# Designing a minibinder for a DUF7114 family protein

The target is a DUF7114 family protein from Natronomonas.

Target sequence: MDEASNVRATALELTSDIERTPLGERIDSLLQDASMTPGALTVLTARTLGGDEFVEAAATRGVGVQLSYEGLRLARALVHDNAIWAAEDRTDGYIELLVSEVLVSRGFYHLARTEASDTAIQTVRRFARNQTRRQVPNFDPADLEGTLEGDILRLAVEAGATLVYPDPPAEAIAYADRLAEELDTTPLPDAEVALAGAREELRGITVSEATADRSATADQSR

Starting binder: MSSDDDKDEKIDKFEKKHNKKFKKAKKKLQKYIDDGDDDEEKLREIIGEFLGLMDDIVEFFSKLFN

Co-folded model of the target and the binder:
């Protein structure tokens, strides 16, 4: 889908200054393989609610959401799935932890001045709190399954919607929650699969808003 | 106007301090790996330092723009 391709190209451009190091090579490889679902959802939301004029700005915000997700997803794997640390060559764990920090940092710089900044802050704070909870005795990992993905989908929709509406429609945020329940996977699946119905759902919100406004005006006329 | 220049200076100062903390955490992790250390509590503390660096970013920007 065009939104996913746009976010991937923009993310590669915005991280190109890190090239020719093991760190930069790993970031490039990760972005080439990543699903782009979070970033694509940001662009799709802004485009569907407001039109094509928002796509360029939404791509930058979408990169912020995408990099934040990829960085936090790596950090979660490093805390939870210990296979990297059990390997004879632990250099991969070292590189992955550095990558996670760089991606979160850069993702935040793209979101910090936007209306989505508070949601981005709470996403990282909830993530950090949840990783602390994982380390207590008798913790059930199922309690936190998909929590990050749900927070990221909300962040993606808010980042896109607030380009168009400073107060995003509650139904747009509710769609993010329904999508999180429907997907129920970690990590998020490919954008063409995950977002197949997203355009129609978001377009329905726009029609509802227009109908409500027309109804109020018609009442004045009658 | 001078408020915006003040924010840029604070961001530059934060980045420098953050990079210094990052390098320290990086060295601690590298030593853990090089020593063949298998202390699970120490590894958790080192990973926790990296999570703390992420929280420092969000805390700084939260205060800067609020």
């Amino acid at each position: 889908m065009d939104e996913a391709s746009n976010v991937r190209a923009t993310a590669l451009e915005l991280t190109s200054d890190i090239e020719r190091t093991p760190l930069g090579e790993r970031i490039d490889s990760l972005l080439q393989d990543a699903s782009m679902t979070p970033g694509a959802l940001t662009v799709l939301t802004a485009r569907t609610l407001g039109g094509d004029e928002f796509v360029e700005a939404a791509a930058t915000r979408g990169v912020g959401v995408q990099l934040s997700y990829e960085g936090l997803r790596l950090a979660r794997a490093l805390v939870h799935d210990n296979a990297i640390w059990a390997a004879e060559d632990r250099t991969d764990g070292y590189i992955e932890l550095l990558v996670s920090e760089v991606l979160v940092s850069r993702g935040f710089y793209h979101l910090a001045r936007t209306e989505a900044s508070d949601t981005a802050i709470q996403t990282v704070r909830r993530f950090a709190r949840n990783q602390t909870r994982r380390q207590v005795p008798n913790f059930d990992p199922a309690d936190l399954e998909g929590t990050l993905e749900g927070d990221i989908l909300r962040l993606a929709v808010e980042a896109g919607a607030t380009l168009v509406y400073p107060d995003p429609p509650a139904e747009a945020i509710a769609y993010a929650d329904r999508l999180a329940e429907e997907l129920d996977t970690t990590p998020l699946p490919d954008a063409e699969v995950a977002l197949a119905g997203a355009r129609e759902e978001l377009r329905g919100i726009t029609v509802s808003e227009a109908t409500a406004d027309r109804s109020a005006t018609a009442d004045q006329s009658r | 106007m001078s408020s915006d220049d003040d924010k840029d200076e604070k961001i530059d100062k934060f980045e420098k301090k953050h990079n210094k903390k990052f390098k320290k955490a990086k060295k601690k992790l590298q030593k853990y790996i090089d020593d063949g250390d298998d202390d699970e509590e120490k590894l958790r503390e080192i990973i926790g330092e990296f999570l703390g660096l992420m929280d420092d970013i969000v805390e700084f920007f939260s205060k800067l723009f609020n």

All structures and effects described here are computed predictions, and none has been confirmed by experiment.

## H to N at position 18

The starting design has no reliably modelled pose, so H18, in the binder's first helix, has no assignable contacts. Replacing it with N is predicted to weaken binding. The variant's placement is also uncertain, which leaves the result unexplained.

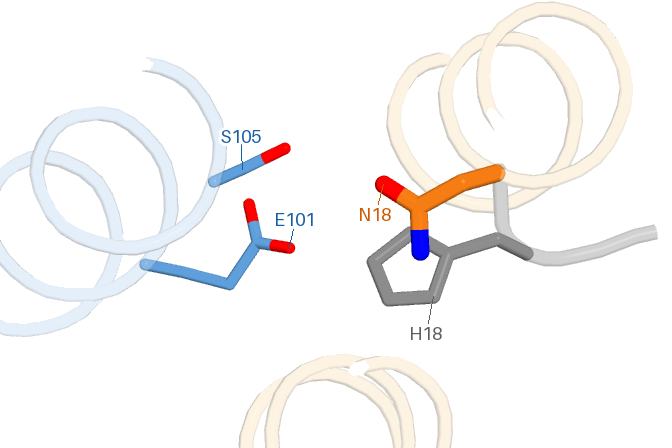
H to N at position 18, with the old side chain gray, the new one orange, and target E101 and S105 blue. Each close-up shows one of several predicted models, with close polar atoms joined by dashes; only those that persist from model to model count as bonds in the text.

## K to W at position 26

A bulky aromatic replaces the flexible K26 of the first helix, whose partners are likewise undefined. The substitution is predicted to be deleterious, and no dependable pose emerges to suggest why.

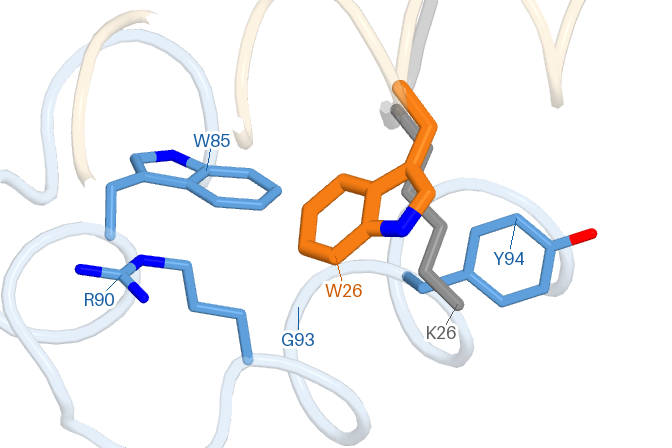
K to W at position 26, with the old binder overlaid on the new pose, near target W85, R90, G93 and Y94.

## R to K at position 44

This substitution exchanges one positive side chain for another in the binder's second helix. Binding is predicted to weaken, again with no trustworthy contacts to interpret.

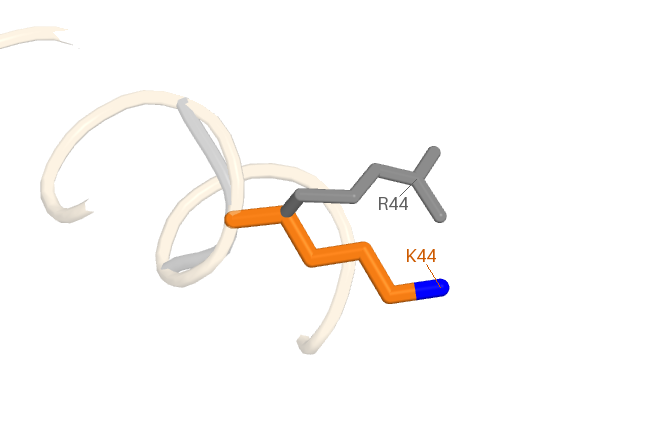
R to K at position 44, with the old binder overlaid on the new pose and no target residue close enough to draw.

## M to L at position 54

In the second helix, the unbranched M54 gives way to a branched hydrophobic residue. The change is predicted to be deleterious. Shape may matter here, but the docking is too uncertain to tell.

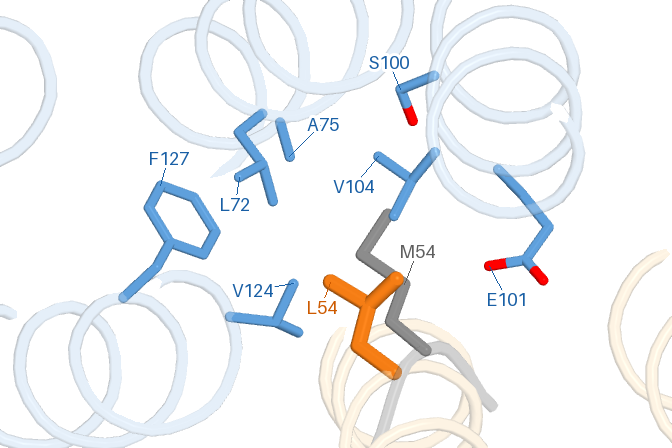
M to L at position 54, among target residues including A75, S100, E101 and V104.

## E to N at position 59, F to L at position 61 and S to K at position 62

Together these substitutions remove an acid and an aromatic ring from the second helix and add a positive charge. The variant is predicted to weaken binding. Its pose is unresolved and no single substitution can be blamed. The starting design remains the current lead.

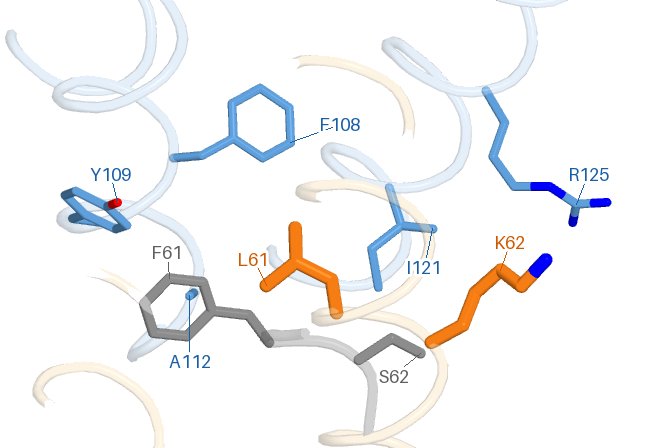
F to L at position 61 and S to K at position 62, with target F108, Y109, A112, I121 and R125.

## V to A at position 58

V58, in the second helix and without assignable contacts, is trimmed to a methyl side chain. This is predicted to strengthen binding, and the variant becomes the current lead.

The binder now takes a well-defined pose, with A58 against target I121, V124 and R125. A small residue probably lets the two helices approach closely, and alanine also favors a helical backbone more than valine does.

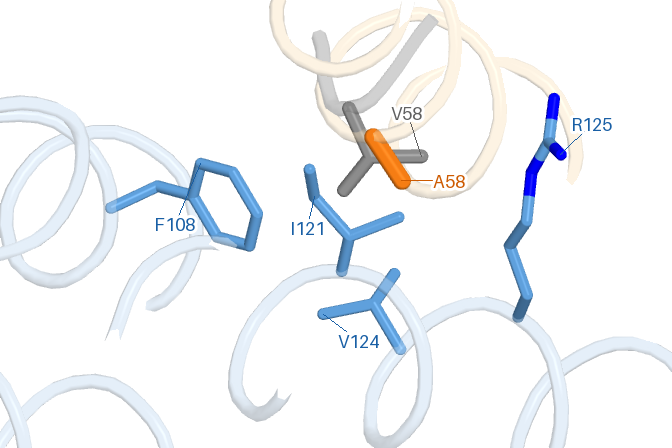
V to A at position 58, with target F108, I121, V124 and R125.

## L to D at position 43

Binder L43 rests against target W85. An aspartate in its place is predicted to be deleterious. The pose becomes uncertain again, plausibly because a short, charged side chain is a poor partner for the broad nonpolar face of tryptophan.

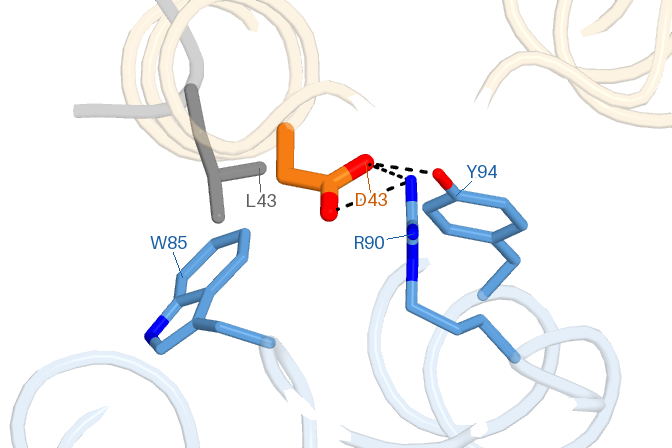
L to D at position 43, with target W85, R90 and Y94.

## F to I at position 22, K to V at position 26 and L to N at position 53

In the current lead, F22 contacts target L98 and E101, K26 lies along target Y94 and L98, and L53 meets target E101. Replacing all three is predicted to weaken binding greatly. The binder can no longer be placed reliably. The smaller side chains may leave this target helix poorly covered, though their separate effects are unknown.

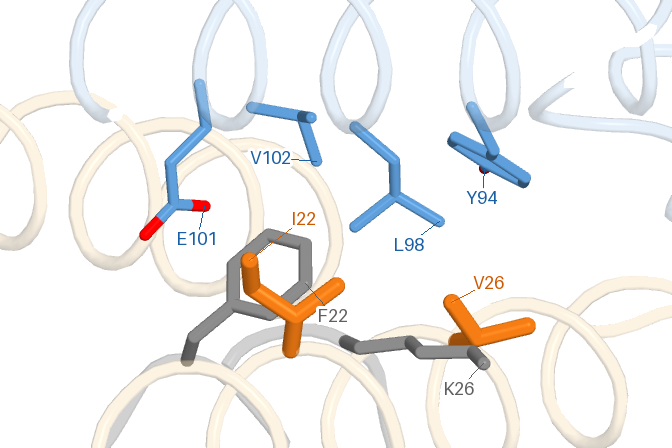
F to I at position 22 and K to V at position 26, with target Y94, L98, E101 and V102.

## D to N at position 8, F to Q at position 22 and F to S at position 65

Binder D8 forms a salt bridge with target R113, F22 covers target L98 and E101, and F65 leans on target A112 and R113. The combined change is predicted to be deleterious, and the defined pose is lost. Removing the charge pair or either ring could be responsible.

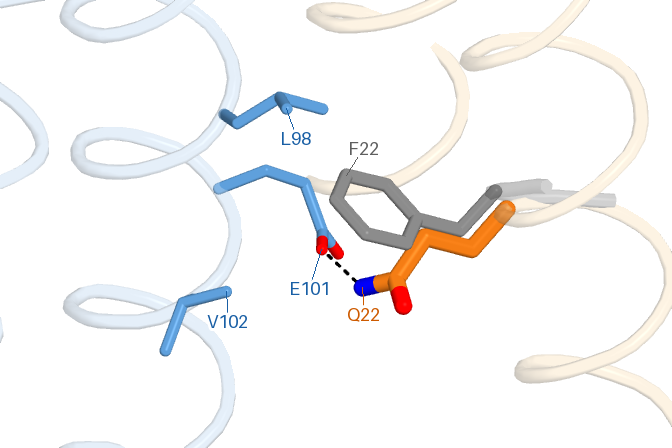
F to Q at position 22, with target L98, E101 and V102.

## E to K at position 15

E15, in the binder's first helix, makes no consistent contact with the target. Reversing its charge is predicted to be beneficial, and K15 is carried forward.

The lysine lies against target Y109, while binder A58 loses its contact with target R125. The gain likely comes from the long hydrocarbon stem of lysine, which can pack along an aromatic ring while its charged tip stays solvated.

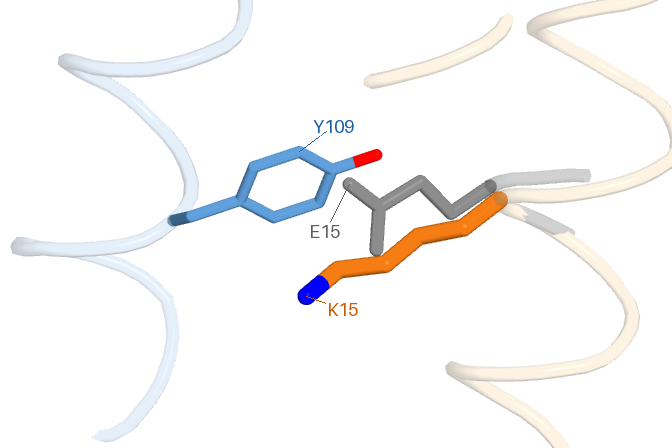
E to K at position 15, with target Y109.

## L to I at position 51

Binder L51 only grazes target A75, V79 and F127. Switching to its isomer is predicted to strengthen binding, so I51 joins the current lead.

The new side chain settles against target F127, A128 and Q131, and binder D55 gains a contact with target A128. Since size and hydrophobicity hardly change, shape is the probable cause: branching nearer the backbone seems to fit this target helix better.

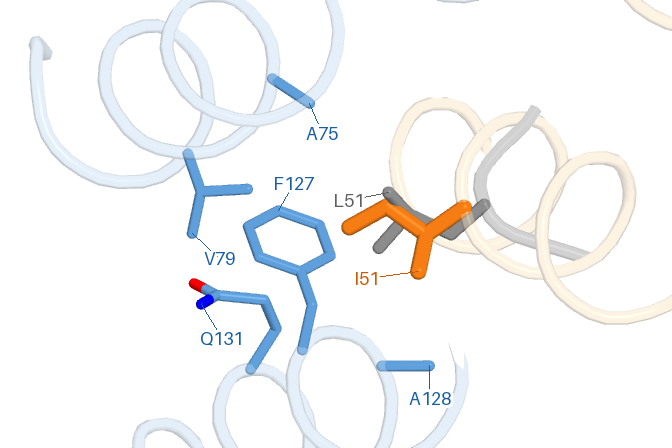
L to I at position 51, with target A75, V79, F127, A128 and Q131.

## F to L at position 65

Near the end of the binder's second helix, F65 sits against target A112 and R113. Leucine here is predicted to be beneficial and is kept.

L65 makes only glancing contact with target A112 and S117, so the contacts do not explain the gain.

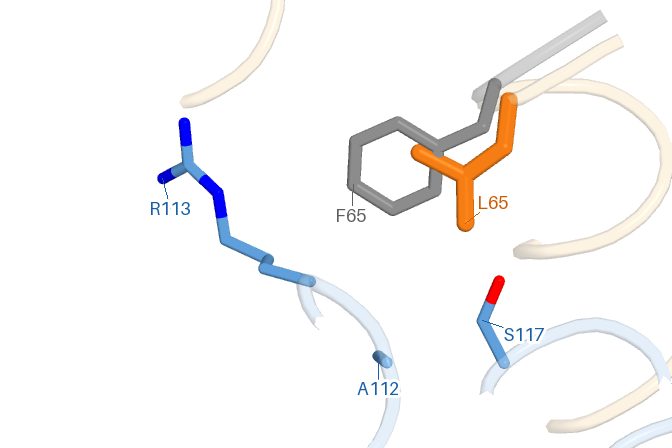
F to L at position 65, with target A112, R113 and S117.

## K to L at position 26

Binder K26 stretches across target Y94 and L98. With leucine there, binding is predicted to weaken sharply, and the current lead keeps its lysine.

L26 reaches only target Y94. Binder Q30 also loses its hydrogen bond to that tyrosine, and binder L29 and F50 part from target L97 and L98, respectively. A long, flexible side chain may help this whole patch seat properly, which would fit the earlier setbacks with W and, among other changes, V. Greater hydrophobicity does not guarantee better packing.

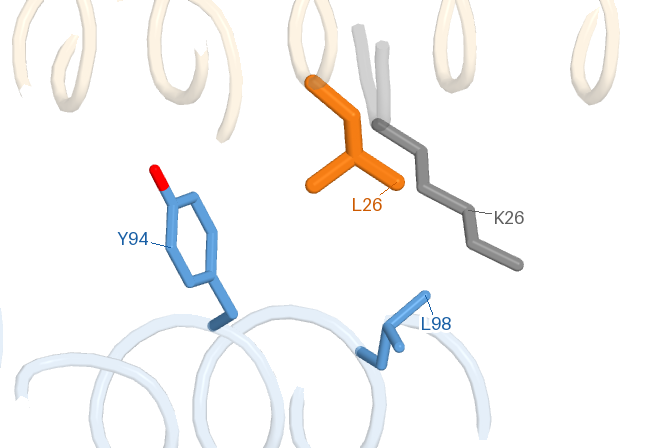
K to L at position 26, with target Y94 and L98.

## E to K at position 40, D to L at position 55 and S to D at position 62

Binder E40 has no lasting partner on the target, D55 forms a salt bridge with target R125 and touches A128, and S62 contacts target I121. Together the substitutions are predicted to strengthen binding, and all three enter the current lead.

K40 still has no regular contact. L55 packs against target R125 and A128, while D62 touches target I121 and takes over the salt bridge to R125, despite lying near the like-charged target D118. Binder N66 gains a hydrogen bond to that aspartate, and the intermittent contact of binder A58 with target R125 drops away. The arginine may be better served by a nonpolar neighbor for its stem plus an acid for its tip, but no variant tests these substitutions separately.

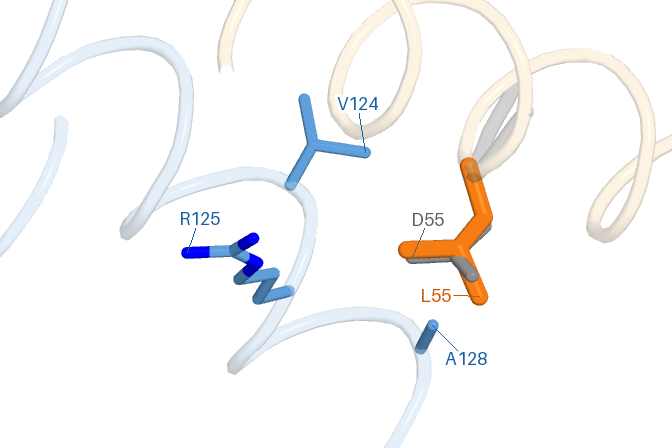
D to L at position 55, with target V124, R125 and A128.

## D to S at position 37

D37, in the loop between the binder's helices, makes a backbone hydrogen bond with target R90. Serine is predicted to be roughly neutral and is not adopted. The same bond persists, which suggests that it depends little on the side chain at this position.

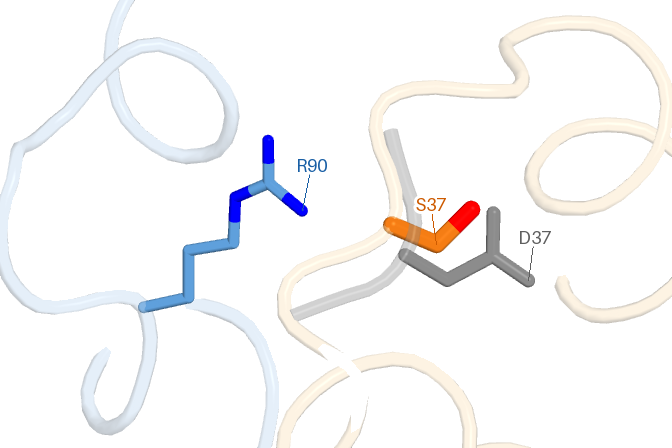
D to S at position 37, with target R90.

## I to F at position 51, A to V at position 58 and L to F at position 65

Binder I51 contacts target F127, A128 and Q131, A58 nestles among target F108, I121 and V124, and L65 brushes target A112 and S117. Enlarging all three is predicted to be strongly deleterious, so the current lead stands.

F51 shifts to target A75 and V79, V58 keeps the same partners, and F65 regains target A112 and R113. Binder M54 loses its packing against target A75, as does binder D62 against target R125. The extra bulk may push the second helix out of position. That agrees with the earlier preference for A58 and L65, but the share due to F51 is unknown.

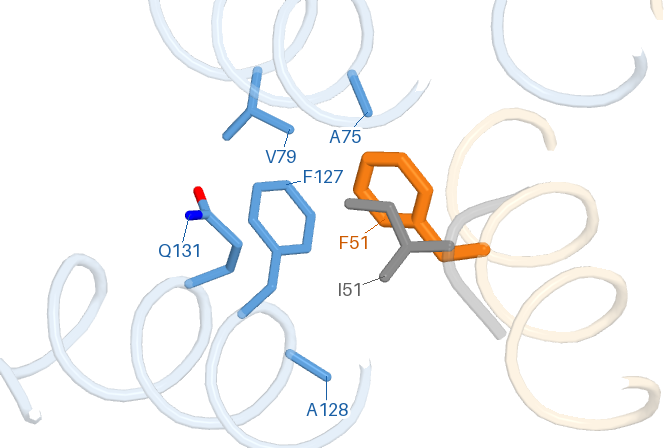
I to F at position 51, with target A75, V79, F127, A128 and Q131.

## The final design

Best design: MSSDDDKDEKIDKFKKKHNKKFKKAKKKLQKYIDDGDDDKEKLREIIGEFIGLMLDIAEFFDKLLN

It differs from the start by K15, K40, I51, L55, A58, D62 and L65. Its interface is modelled with confidence, and the substitutions together are predicted to strengthen binding greatly.

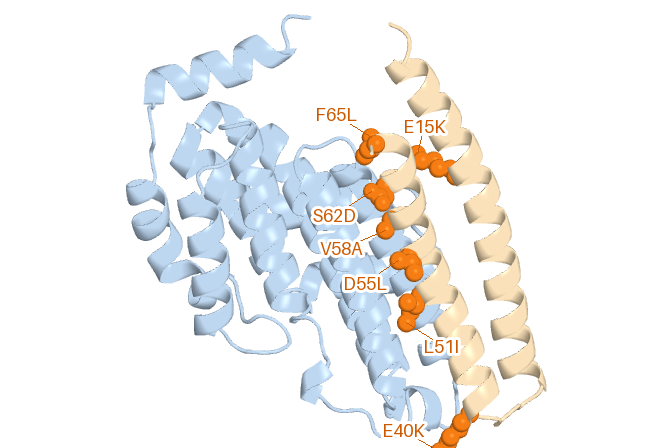
The final complex, with the target pale blue, the binder pale orange, and side chains that differ from the start as orange spheres.

## What this target wants from a binder

The predictions favor two helices that cover a largely nonpolar helical surface. Around target W85, Y94, L97 and L98, the binder supplies hydrophobic F22, L29, I33, L43, I47 and F50, along with a long, flexible lysine at position 26. Binder M54, I57 and F61 continue the packing toward target F108 and Y109, where a lysine at position 15 is preferred to an acid.

Along the target helix from I121 to Q131, fit appears to count for more than bulk: the favored binder has a small residue at position 58 and isoleucine at 51, with leucine preferred to phenylalanine farther along at 65. It meets target R125 with nonpolar L55 and acidic E59 and D62. Binder D8, H18 and Q30 add polar links to target R113, E101 and Y94, respectively.

The predictions argue against an acid at binder position 43, against replacing K26 with a hydrophobic residue, against stripping several packing side chains at once, and against enlarging positions 51, 58 and 65 together.